# Antibody variants against an Immunity protein 30 domain-containing protein

The target is an Immunity protein 30 domain-containing protein from Prevotellaceae.

Target sequence: MRTVHLERENENQSLIAINKDDEVEDSFCYKLFELGEFDVAKIQELVSYVSLNVLNNNEKNVLKWIIQGVNSCFAYHKDANDYYVIKNYSKKIEDKWGMEWEVVLNAALV

Starting antibody Fv, numbered sequentially along each chain: VH: QVQLQESGPGLVKPSQTLSLTCSFSGFPLFADLSSWGWIRQPSGKGLEWLAHIYHNGVAYYNPSLKSRLTISKDTSKNQVSLKITSVTAADTAVYFCAHEGVAEFGYGYWGQGTLVTVSS VL: DIQMTQSTSSLSASVGDRVTITCRASQSIYKLLNWYQQKPGKAVKLLIYYASSLQSGVPSRFSGSGSGTDYTLTISSLQQEDFATYFCQQDYDFPFTFGQGTKLEIK

Predicted structure:
Amino acid sequence: MRTVHLERENENQSLIAINKDDEVEDSFCYKLFELGEFDVAKIQELVSYVSLNVLNNNEKNVLKWIIQGVNSCFAYHKDANDYYVIKNYSKKIEDKWGMEWEVVLNAALV
Amino acid sequence: QVQLQESGPGLVKPSQTLSLTCSFSGFPLFADLSSWGWIRQPSGKGLEWLAHIYHNGVAYYNPSLKSRLTISKDTSKNQVSLKITSVTAADTAVYFCAHEGVAEFGYGYWGQGTLVTVSS
Amino acid sequence: DIQMTQSTSSLSASVGDRVTITCRASQSIYKLLNWYQQKPGKAVKLLIYYASSLQSGVPSRFSGSGSGTDYTLTISSLQQEDFATYFCQQDYDFPFTFGQGTKLEIK
């Protein structure tokens, strides 16, 4: 089982790319977009990954989608007419995202 | 390797402005995106959070001292500064600067603290 | 402002004991809670962040737990060097308030 996943390890199974896989229900994006849960450990892992690695074009495209999606989730959370709620929302998490994590992630798109 | 050092006047008279500087060095990857805080501790008492500044200059202040506090960062000098105007004896404390890393929560590195006494 | 209460100001224990220090927030803080250790003559040290994450370089005998308003720091087997004052701090909302501290004394 584990060996099969390792043998299929490529850009589609990278830490970034798994976020766009609707069948991976424990990814950072699935938890945030579908469940309203901002997983702090997973965003820290993602930031670390992009800080230490050169991204291929597929990873950059998915990362851009992730960044846009996270910003949309904060906007929906704050919209009084939207039912979407980030269950563990805090000013601290939003500040870390906008001032630090998002900046690191965007730097990897250049 | 990682170092923070507070520098301050030691003794300040009431009604004057207290100016503190924190010099820092030796920080790891993405240190220029880090954020910084100031915390104080009166003798024999607890810790009081004063202010926090992000790398982009956005700052937050303890509302109980908000109109008296200014935090600033000089990236070219590797310094973070705090000013407290119109000091009184209640501002007598050890003052700490502290650092919060980009991928972290909480103040992972603190200076040793500098004592400031407000006395006539 | 969010008030952080450490109900025990001083606590005595022996080397090898399991020690638990508690911290209560005046409202839910969603695990945005940190634990610090302060020793005389030493820089303040971050032990635990985000309620339960162990800071790099901190011995594994330290652990944190909790959610909502109630949080704990546990030292599983107390060592001589653990004599210190322990502070909790919330960083959910400004001002990022601290508890008043719990002084741990080794018998």
């Amino acid at each position: 089982m584990r060996t099969v996943h390792l043998e299929r390890e490529n850009e589609n199974q990278s830490l970034i790319a798994i976020n766009k896989d609707d069948e991976v229900e424990d990814s950072f994006c699935y938890k945030l977009f579908e469940l309203g849960e901002f997983d702090v450990a997973k965003i820290q892992e993602l930031v670390s990954y992009v800080s230490l690695n050169v991204l291929n074009n597929n990873e950059k495209n998915v990362l851009k989608w992730i960044i846009q999606g996270v910003n949309s989730c904060f906007a929906y959370h704050k919209d009084a007419n939207d039912y979407y709620v980030i269950k563990n929302y805090s000013k601290k998490i939003e500040d870390k995202w906008g001032m630090e994590w998002e900046v690191v992630l965007n730097a990897a798109l250049v | 390797q990682v170092q923070l050092q507070e520098s301050g006047p030691g003794l300040v008279k009431p009604s004057q402005t207290l100016s503190l500087t924190c010099s820092f060095s030796g920080f790891p990857l993405f240190a220029d995106l880090s954020s910084w805080g100031w915390i104080r501790q009166p003798s024999g008492k607890g810790l009081e959070w004063l202010a926090h500044i992000y790398h982009n200059g956005v700052a937050y202040y303890n509302p109980s001292l908000k109109s008296r506090l200014t935090i600033s960062k000089d990236t070219s000098k590797n310094q973070v500064s705090l000013k407290i105007t119109s000091v009184t004896a209640a501002d007598t404390a050890v003052y700490f600067c502290a650092h919060e890393g980009v991928a972290e929560f909480g103040y992972g590195y603190w200076g040793q603290g500098t004592l400031v006494t407000v006395s006539s | 402002d969010i008030q952080m209460t450490q109900s025990t100001s001083s606590l005595s224990a022996s080397v090898g004991d399991r020690v638990t220090i508690t911290c209560r927030a005046s409202q839910s803080i969603y695990k945005l809670l940190n634990w610090y250790q302060q020793k005389p003559g030493k820089a303040v040290k971050l032990l635990i962040y985000y309620a339960s994450s162990l800071q790099s370089g901190v011995p594994s005998r330290f652990s944190g737990s909790g959610s909502g308003t109630d949080y704990t720091l546990t030292i599983s087997s107390l060592q001589q060097e653990d004599f210190a004052t322990y502070f909790c701090q919330q960083d959910y909302d400004f001002p990022f308030t601290f508890g008043q501290g719990t002084k741990l004394e080794i018998k």

Every structure and every effect on binding described here is computed rather than measured.

1. The first variant carries light-chain L32K, in CDR-L1, where leucine only grazes target Ser90 and Lys92. The mutation is predicted to destabilize the complex severely. No reliable binding arrangement emerges, so the lysine's contacts are unknown. A plausible cause is that a positive charge replaces a hydrophobic group beside target Lys92, which is itself positive.

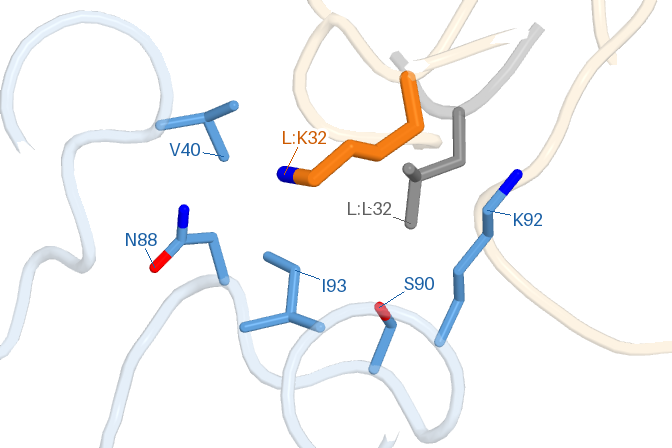
Light-chain L32K, with the old side chain in gray, the new one in orange, and target residues including Ser90, Lys92 and Ile93 in blue. Throughout, dashed lines are the polar contacts of just the one model drawn; the text goes by what most predictions agree on, which may be fewer bonds.

2. Heavy-chain N56H alters a CDR-H2 asparagine that lies in faint contact with target Met99. This variant comes out behind the starting design in the prediction. The histidine rests against Met99, and heavy-chain Glu100 gains a salt bridge to target Lys96. Both additions look favorable, so the contacts do not explain the setback.

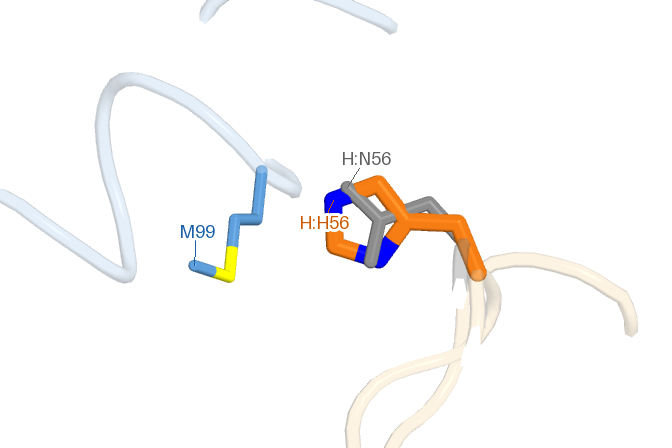
Heavy-chain N56H beside target Met99.

3. Light-chain L32R puts arginine in place of the leucine that brushes target Ser90 and Lys92. The variant falls far behind in the prediction. As with lysine, the antibody cannot be placed on the target with confidence. Two differently shaped cations giving the same result suggest that positive charge is poorly tolerated here.

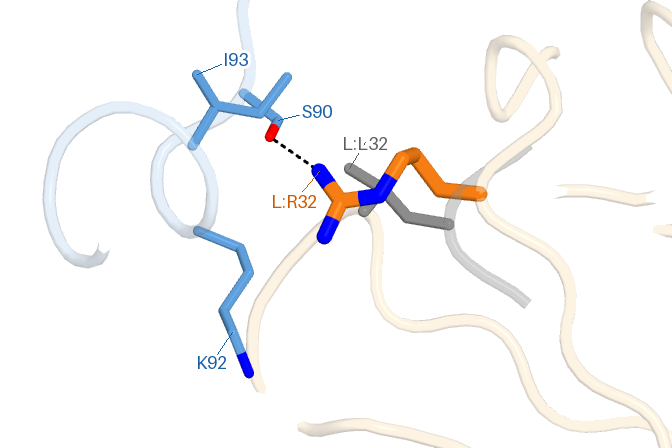
Light-chain L32R with target Ser90, Lys92 and Ile93.

4. In CDR-L3, light-chain F94V shortens a side chain that just reaches target Lys91 and Asp95. Predicted stability is essentially unchanged, and the starting design remains the running best. Valine makes no lasting contact with the target, which implies that the phenylalanine's marginal contacts contribute little.

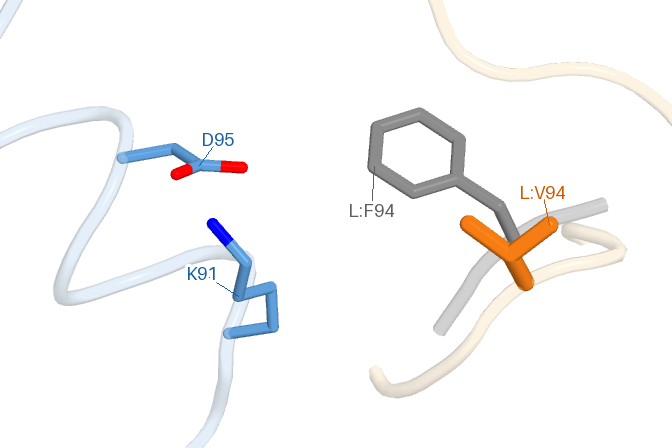
Light-chain F94V with target Lys91 and Asp95.

5. Heavy-chain V102W enlarges a CDR-H3 residue that lies against target Glu100 and hydrogen-bonds through its backbone to target Lys96 and Trp101. The variant comes out level in the prediction and is not kept. The tryptophan retains the Glu100 contact and the bond to Trp101 while reaching target Val47 and Val104. However, the bond to Lys96 disappears, and heavy-chain Tyr54 and Glu100 no longer sit close to target Glu100. Added hydrophobic contact and eased charge repulsion may roughly cancel the lost interactions.

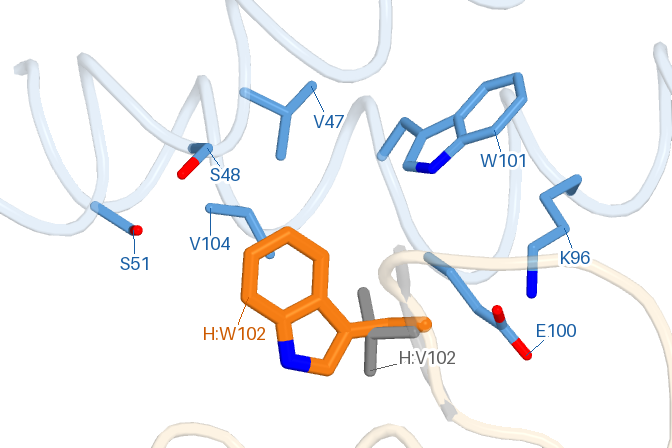
Heavy-chain V102W among target residues including Val47, Lys96, Glu100, Trp101 and Val104.

6. Light-chain D93Y replaces a CDR-L3 aspartate that skims target Lys91. The prediction shows no appreciable change, so aspartate stays. Tyrosine does lie more fully against the lysine, but that packing may only make up for the loss of a weak attraction between opposite charges.

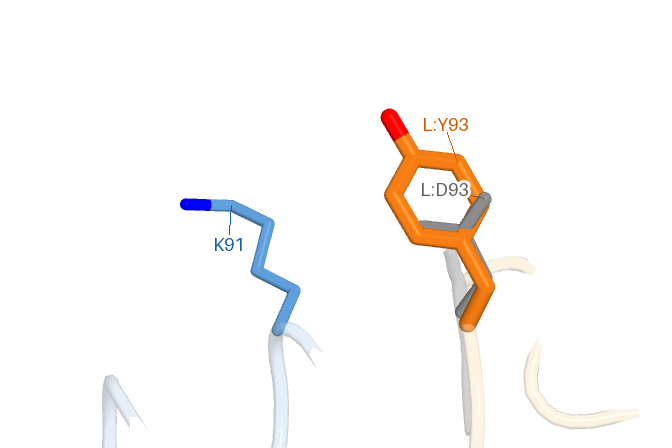
Light-chain D93Y next to target Lys91.

7. Heavy-chain L33Y exchanges the CDR-H1 leucine resting on target Val103 for an aromatic residue. The mutation is predicted neither to stabilize nor to destabilize the complex, and it is set aside. Tyrosine covers both target Val103 and Val104. Leucine apparently already collects most of the benefit that this hydrophobic stretch of helix offers the position.

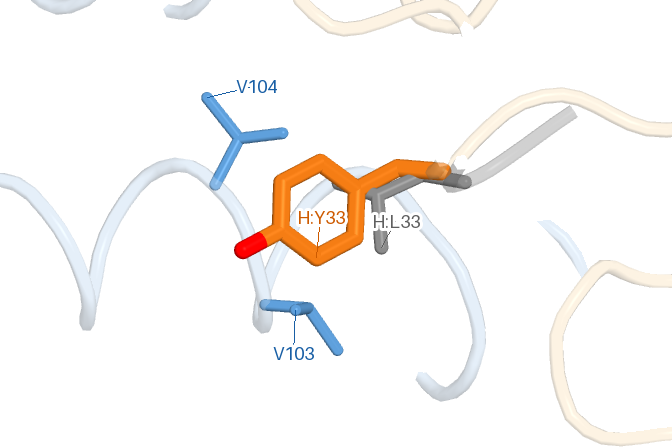
Heavy-chain L33Y with target Val103 and Val104.

8. Heavy-chain E104N removes the charge from a CDR-H3 residue whose backbone hydrogen-bonds to target Lys96. In the prediction, the variant ties with the running best and does not replace it. Asparagine keeps the same bond, while the close approach of heavy-chain Glu100 to target Glu100 is lost. A contact made by the main chain can survive a change of side chain, which probably accounts for the tolerance.

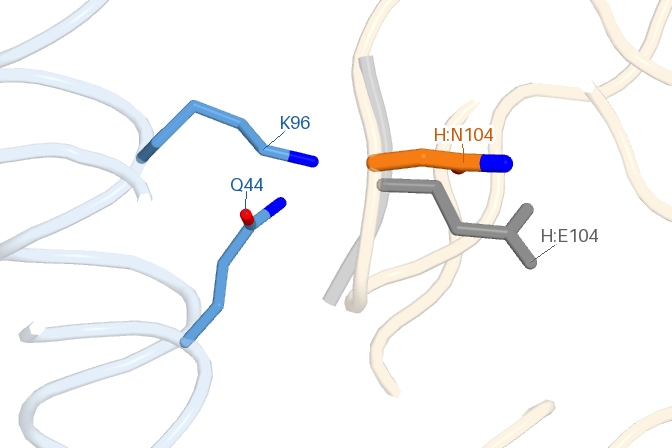
Heavy-chain E104N with target Gln44 and Lys96.

9. Heavy-chain H55A trims away a CDR-H2 histidine that hydrogen-bonds to the backbone of target Met99. Predicted binding holds steady, and the running best is unchanged. Alanine has no persistent target contact, though heavy-chain Glu100 picks up a salt bridge to target Lys96. Either the histidine's bond is worth little or the new ion pair compensates for it.

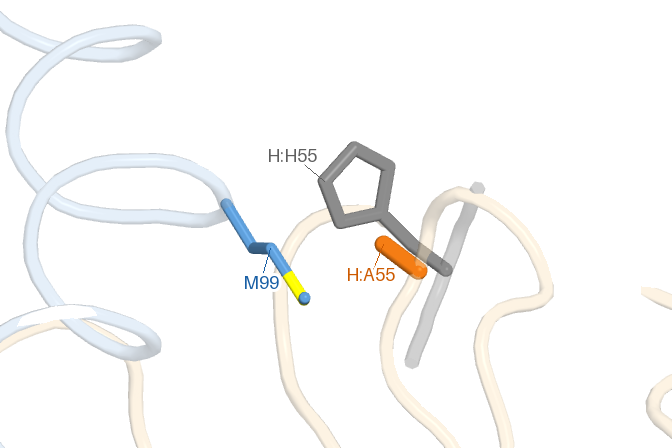
Heavy-chain H55A near target Met99.

10. Heavy-chain H55V substitutes valine for the same histidine, the partner of the target Met99 backbone. This mutation is predicted to destabilize the complex. Valine scarcely reaches Met99, and the neighboring heavy-chain Asn56 settles against it. Since alanine gives up the hydrogen bond without penalty, that loss alone is an unlikely explanation. Valine branches close to the backbone and may fit this loop less comfortably.

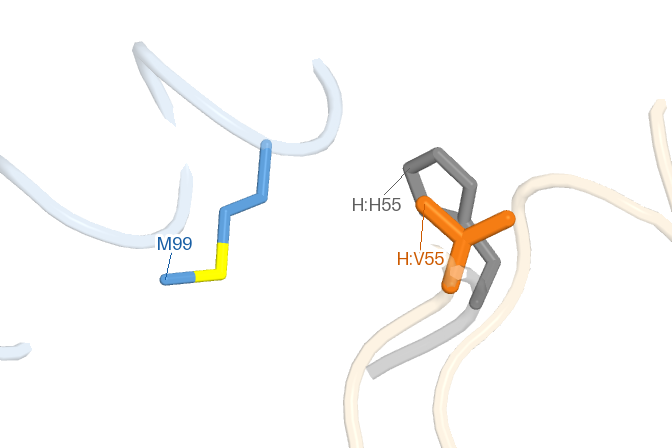
Heavy-chain H55V near target Met99.

11. Heavy-chain Y60A removes a CDR-H2 ring that leans on target Lys91 and hydrogen-bonds to target Asp95. The prediction puts the variant behind the running best. Alanine maintains neither interaction, and heavy-chain Tyr54 also loses its contact with target Glu100. Tyrosine probably suits this site because it offers both a flat surface for the lysine's aliphatic stem and a hydroxyl for the aspartate.

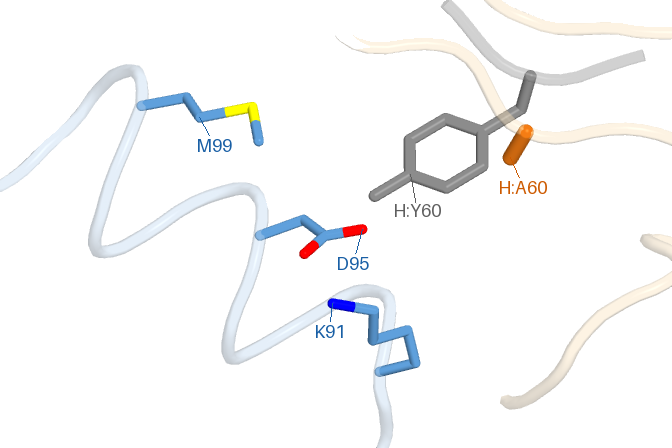
Heavy-chain Y60A with target Lys91, Asp95 and Met99.

12. Heavy-chain L29I moves the branch point of a CDR-H1 side chain that has only glancing contact with target Ser51. The two designs come out even in the prediction, and leucine is retained. Isoleucine forms no consistent target contact, as might be expected for a conservative change at the edge of the interface.

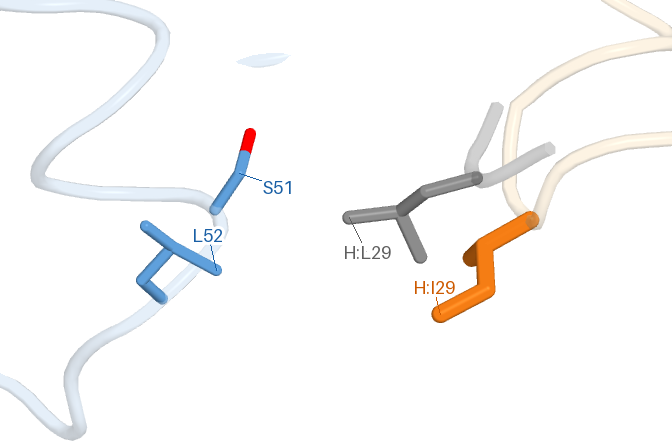
Heavy-chain L29I with target Ser51 and Leu52.

13. Heavy-chain G101W introduces a side chain at a CDR-H3 glycine whose backbone hydrogen-bonds to target Lys96. The mutation is predicted to destabilize the complex greatly, and the starting design stands. The variant has no dependable bound structure from which to read contacts. There may be no room for an indole ring, or the loop may need a backbone conformation that glycine adopts most easily.

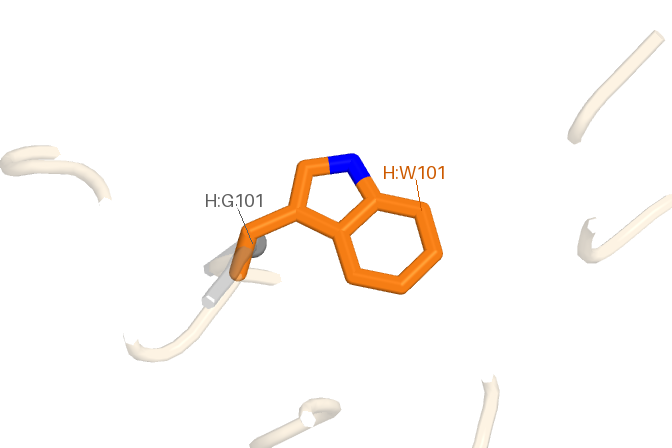
Heavy-chain G101W, with the variant superimposed on the pose of the earlier design.

14. Light-chain F94Y adds a hydroxyl to the CDR-L3 phenylalanine that lightly touches target Lys91 and Asp95. The variant comes out far ahead in the prediction and becomes the running best. Tyrosine lies against Lys91 and hydrogen-bonds to Asp95. Elsewhere, heavy-chain Asn56 meets target Met99, and heavy-chain Glu100 packs and forms a salt bridge with target Lys96 while no longer crowding target Glu100. Because valine and phenylalanine perform alike here, the likely source of the gain is the hydroxyl, whose bond to Asp95 may also seat the ring. The salt bridge is a weaker candidate, since it appears without net benefit in variants 2 and 9.

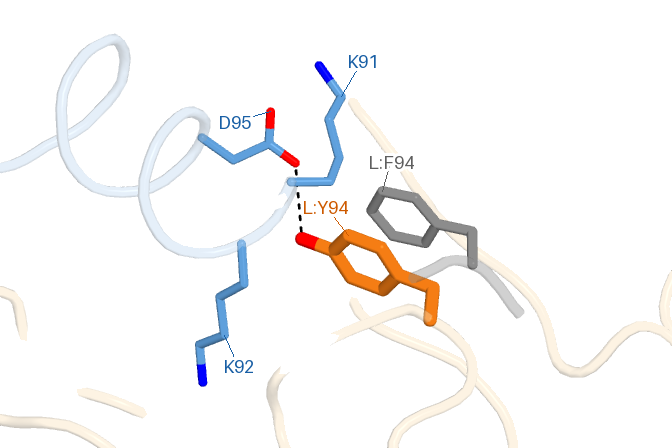
Light-chain F94Y with target Lys91, Lys92 and Asp95.

15. On the design carrying light-chain F94Y, heavy-chain A103L extends a CDR-H3 alanine whose backbone hydrogen-bonds to target Gln44. The mutation is predicted to stabilize the complex and is carried forward. Leucine preserves the bond and reaches target Val47 and Ser48, about a helical turn farther along. Heavy-chain His55 gains packing against target Met99, whereas heavy-chain Ser35 and Tyr54 lose their contacts with target Glu100, and heavy-chain Val102 leaves target Val104. Covering more of the helix with a nonpolar side chain seems to outweigh these losses.

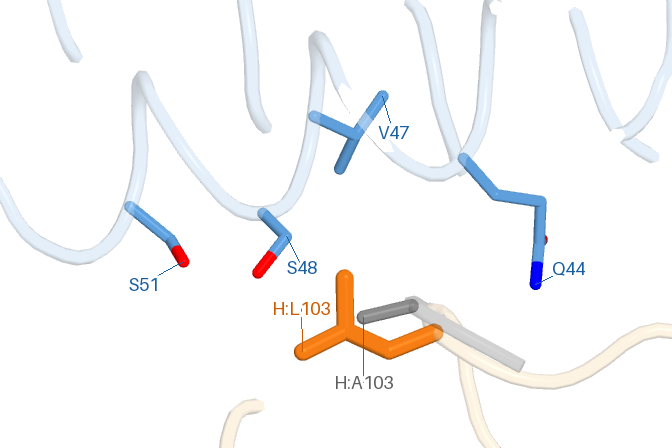
Heavy-chain A103L with target Gln44, Val47, Ser48 and Ser51.

16. Light-chain L32W changes the CDR-L1 leucine, which in the running best now rests on target Ile93. This variant comes out ahead in the prediction and takes over as the running best. Tryptophan spans target Val40, Ser90 and Ile93 and hydrogen-bonds to the backbone of target Asn88. Several heavy-chain contacts shift too: Tyr54 returns to target Glu100 and Val102 gains a backbone bond to target Lys96, while some packing on target Ser48, Lys96 and Met99 is lost. Set against lysine and arginine, the result suggests that the site accepts bulk when it is uncharged, although those variants were made in the starting design. Indole supplies a broad nonpolar face together with a neutral hydrogen-bond donor.

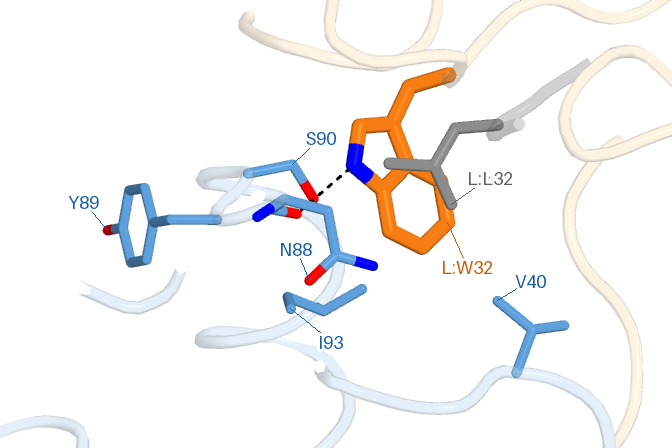
Light-chain L32W with target Val40, Asn88, Tyr89, Ser90 and Ile93.

17. Heavy-chain N56P places proline at the CDR-H2 position where asparagine now lies against target Met99. The predicted effect is negligible, and the mutation is not adopted. Proline makes no sustained target contact, heavy-chain His55 packs against Met99 instead, and the salt bridge from heavy-chain Glu100 to target Lys96 is lost. Together with the histidine variant at position 56, this suggests that reaching Met99 from here brings little advantage in itself.

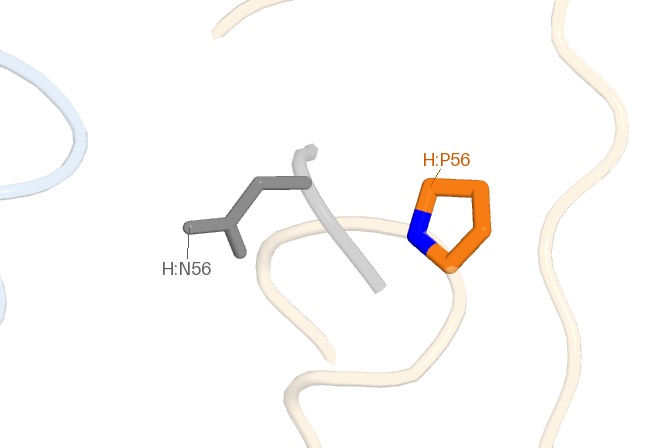
Heavy-chain N56P, with the previous antibody superimposed on the new pose.

18. Light-chain Y50K replaces a CDR-L2 tyrosine that covers target Val40 and hydrogen-bonds to target Asn88. The mutation is predicted to destabilize the complex, so tyrosine stays. Lysine still touches Val40 but loses the bond to Asn88. Also lost are the hydrogen bonds from light-chain Tyr49 to target Gln44 and from the heavy-chain Val102 backbone to target Lys96. Heavy-chain Phe105 trades its contact with target Gln44 for target Lys92, Ile93 and Lys96. A flexible cation is probably a poor substitute for a ring that serves a hydrophobic and a polar neighbor at once.

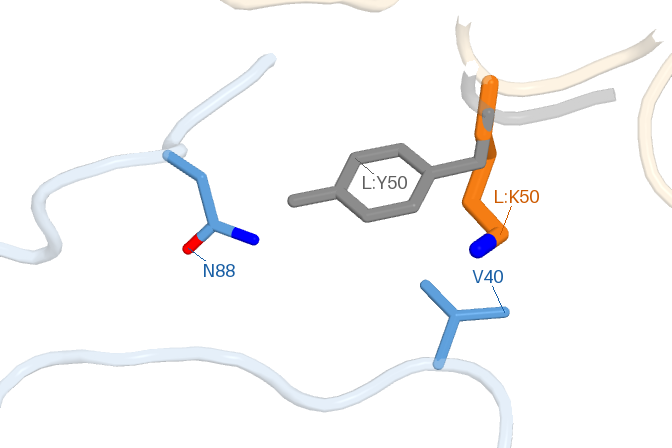
Light-chain Y50K with target Val40 and Asn88.

The best design overall is variant 16, which combines light-chain L32W/F94Y with heavy-chain A103L. It comes out far ahead of the starting design in the prediction, and its interface is modelled with confidence.

Final sequence: VH: QVQLQESGPGLVKPSQTLSLTCSFSGFPLFADLSSWGWIRQPSGKGLEWLAHIYHNGVAYYNPSLKSRLTISKDTSKNQVSLKITSVTAADTAVYFCAHEGVLEFGYGYWGQGTLVTVSS VL: DIQMTQSTSSLSASVGDRVTITCRASQSIYKWLNWYQQKPGKAVKLLIYYASSLQSGVPSRFSGSGSGTDYTLTISSLQQEDFATYFCQQDYDYPFTFGQGTKLEIK

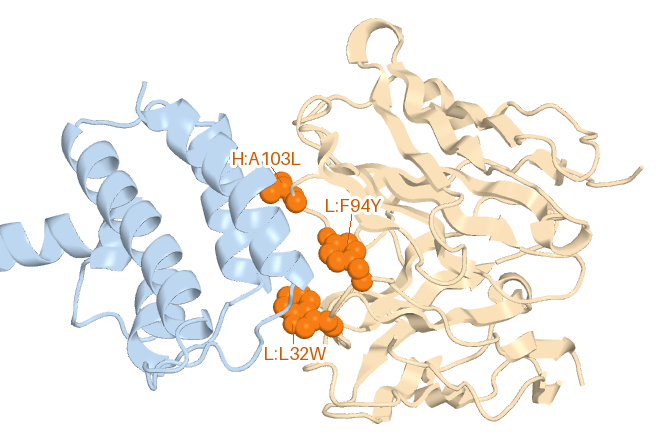
The whole final complex, with the target in pale blue, the antibody in pale orange, and the side chains of light-chain L32W/F94Y and heavy-chain A103L as orange spheres.

Against this target, the predictions favor uncharged aromatic side chains that both pack and hydrogen-bond. Tyrosines at light-chain 94 and heavy-chain 60 engage the helix bearing target Lys91 and Asp95. Tryptophan at light-chain 32 and tyrosine at light-chain 50 cover target Val40 and bond to target Asn88. In the heavy-chain CDR-H3, the favored pattern is glycine at 101 and leucine at 103 reaching target Val47, with the loop's backbone bonded to target Gln44, Lys96 and Trp101. Heavy-chain Phe30 and Phe105 add hydrophobic contact, and heavy-chain Glu100 and light-chain Asp91 pair with target Lys92, although no variant tests these residues directly.

The predictions disfavor positive charge at light-chain 32, lysine at light-chain 50, and, in the heavy chain, tryptophan at 101, alanine at 60, valine at 55 and histidine at 56. Larger rings that only extend packing, as at heavy-chain 33 and 102 or light-chain 93, bring no predicted gain. An aromatic substitution fares best here when its polar group also finds a partner on the target.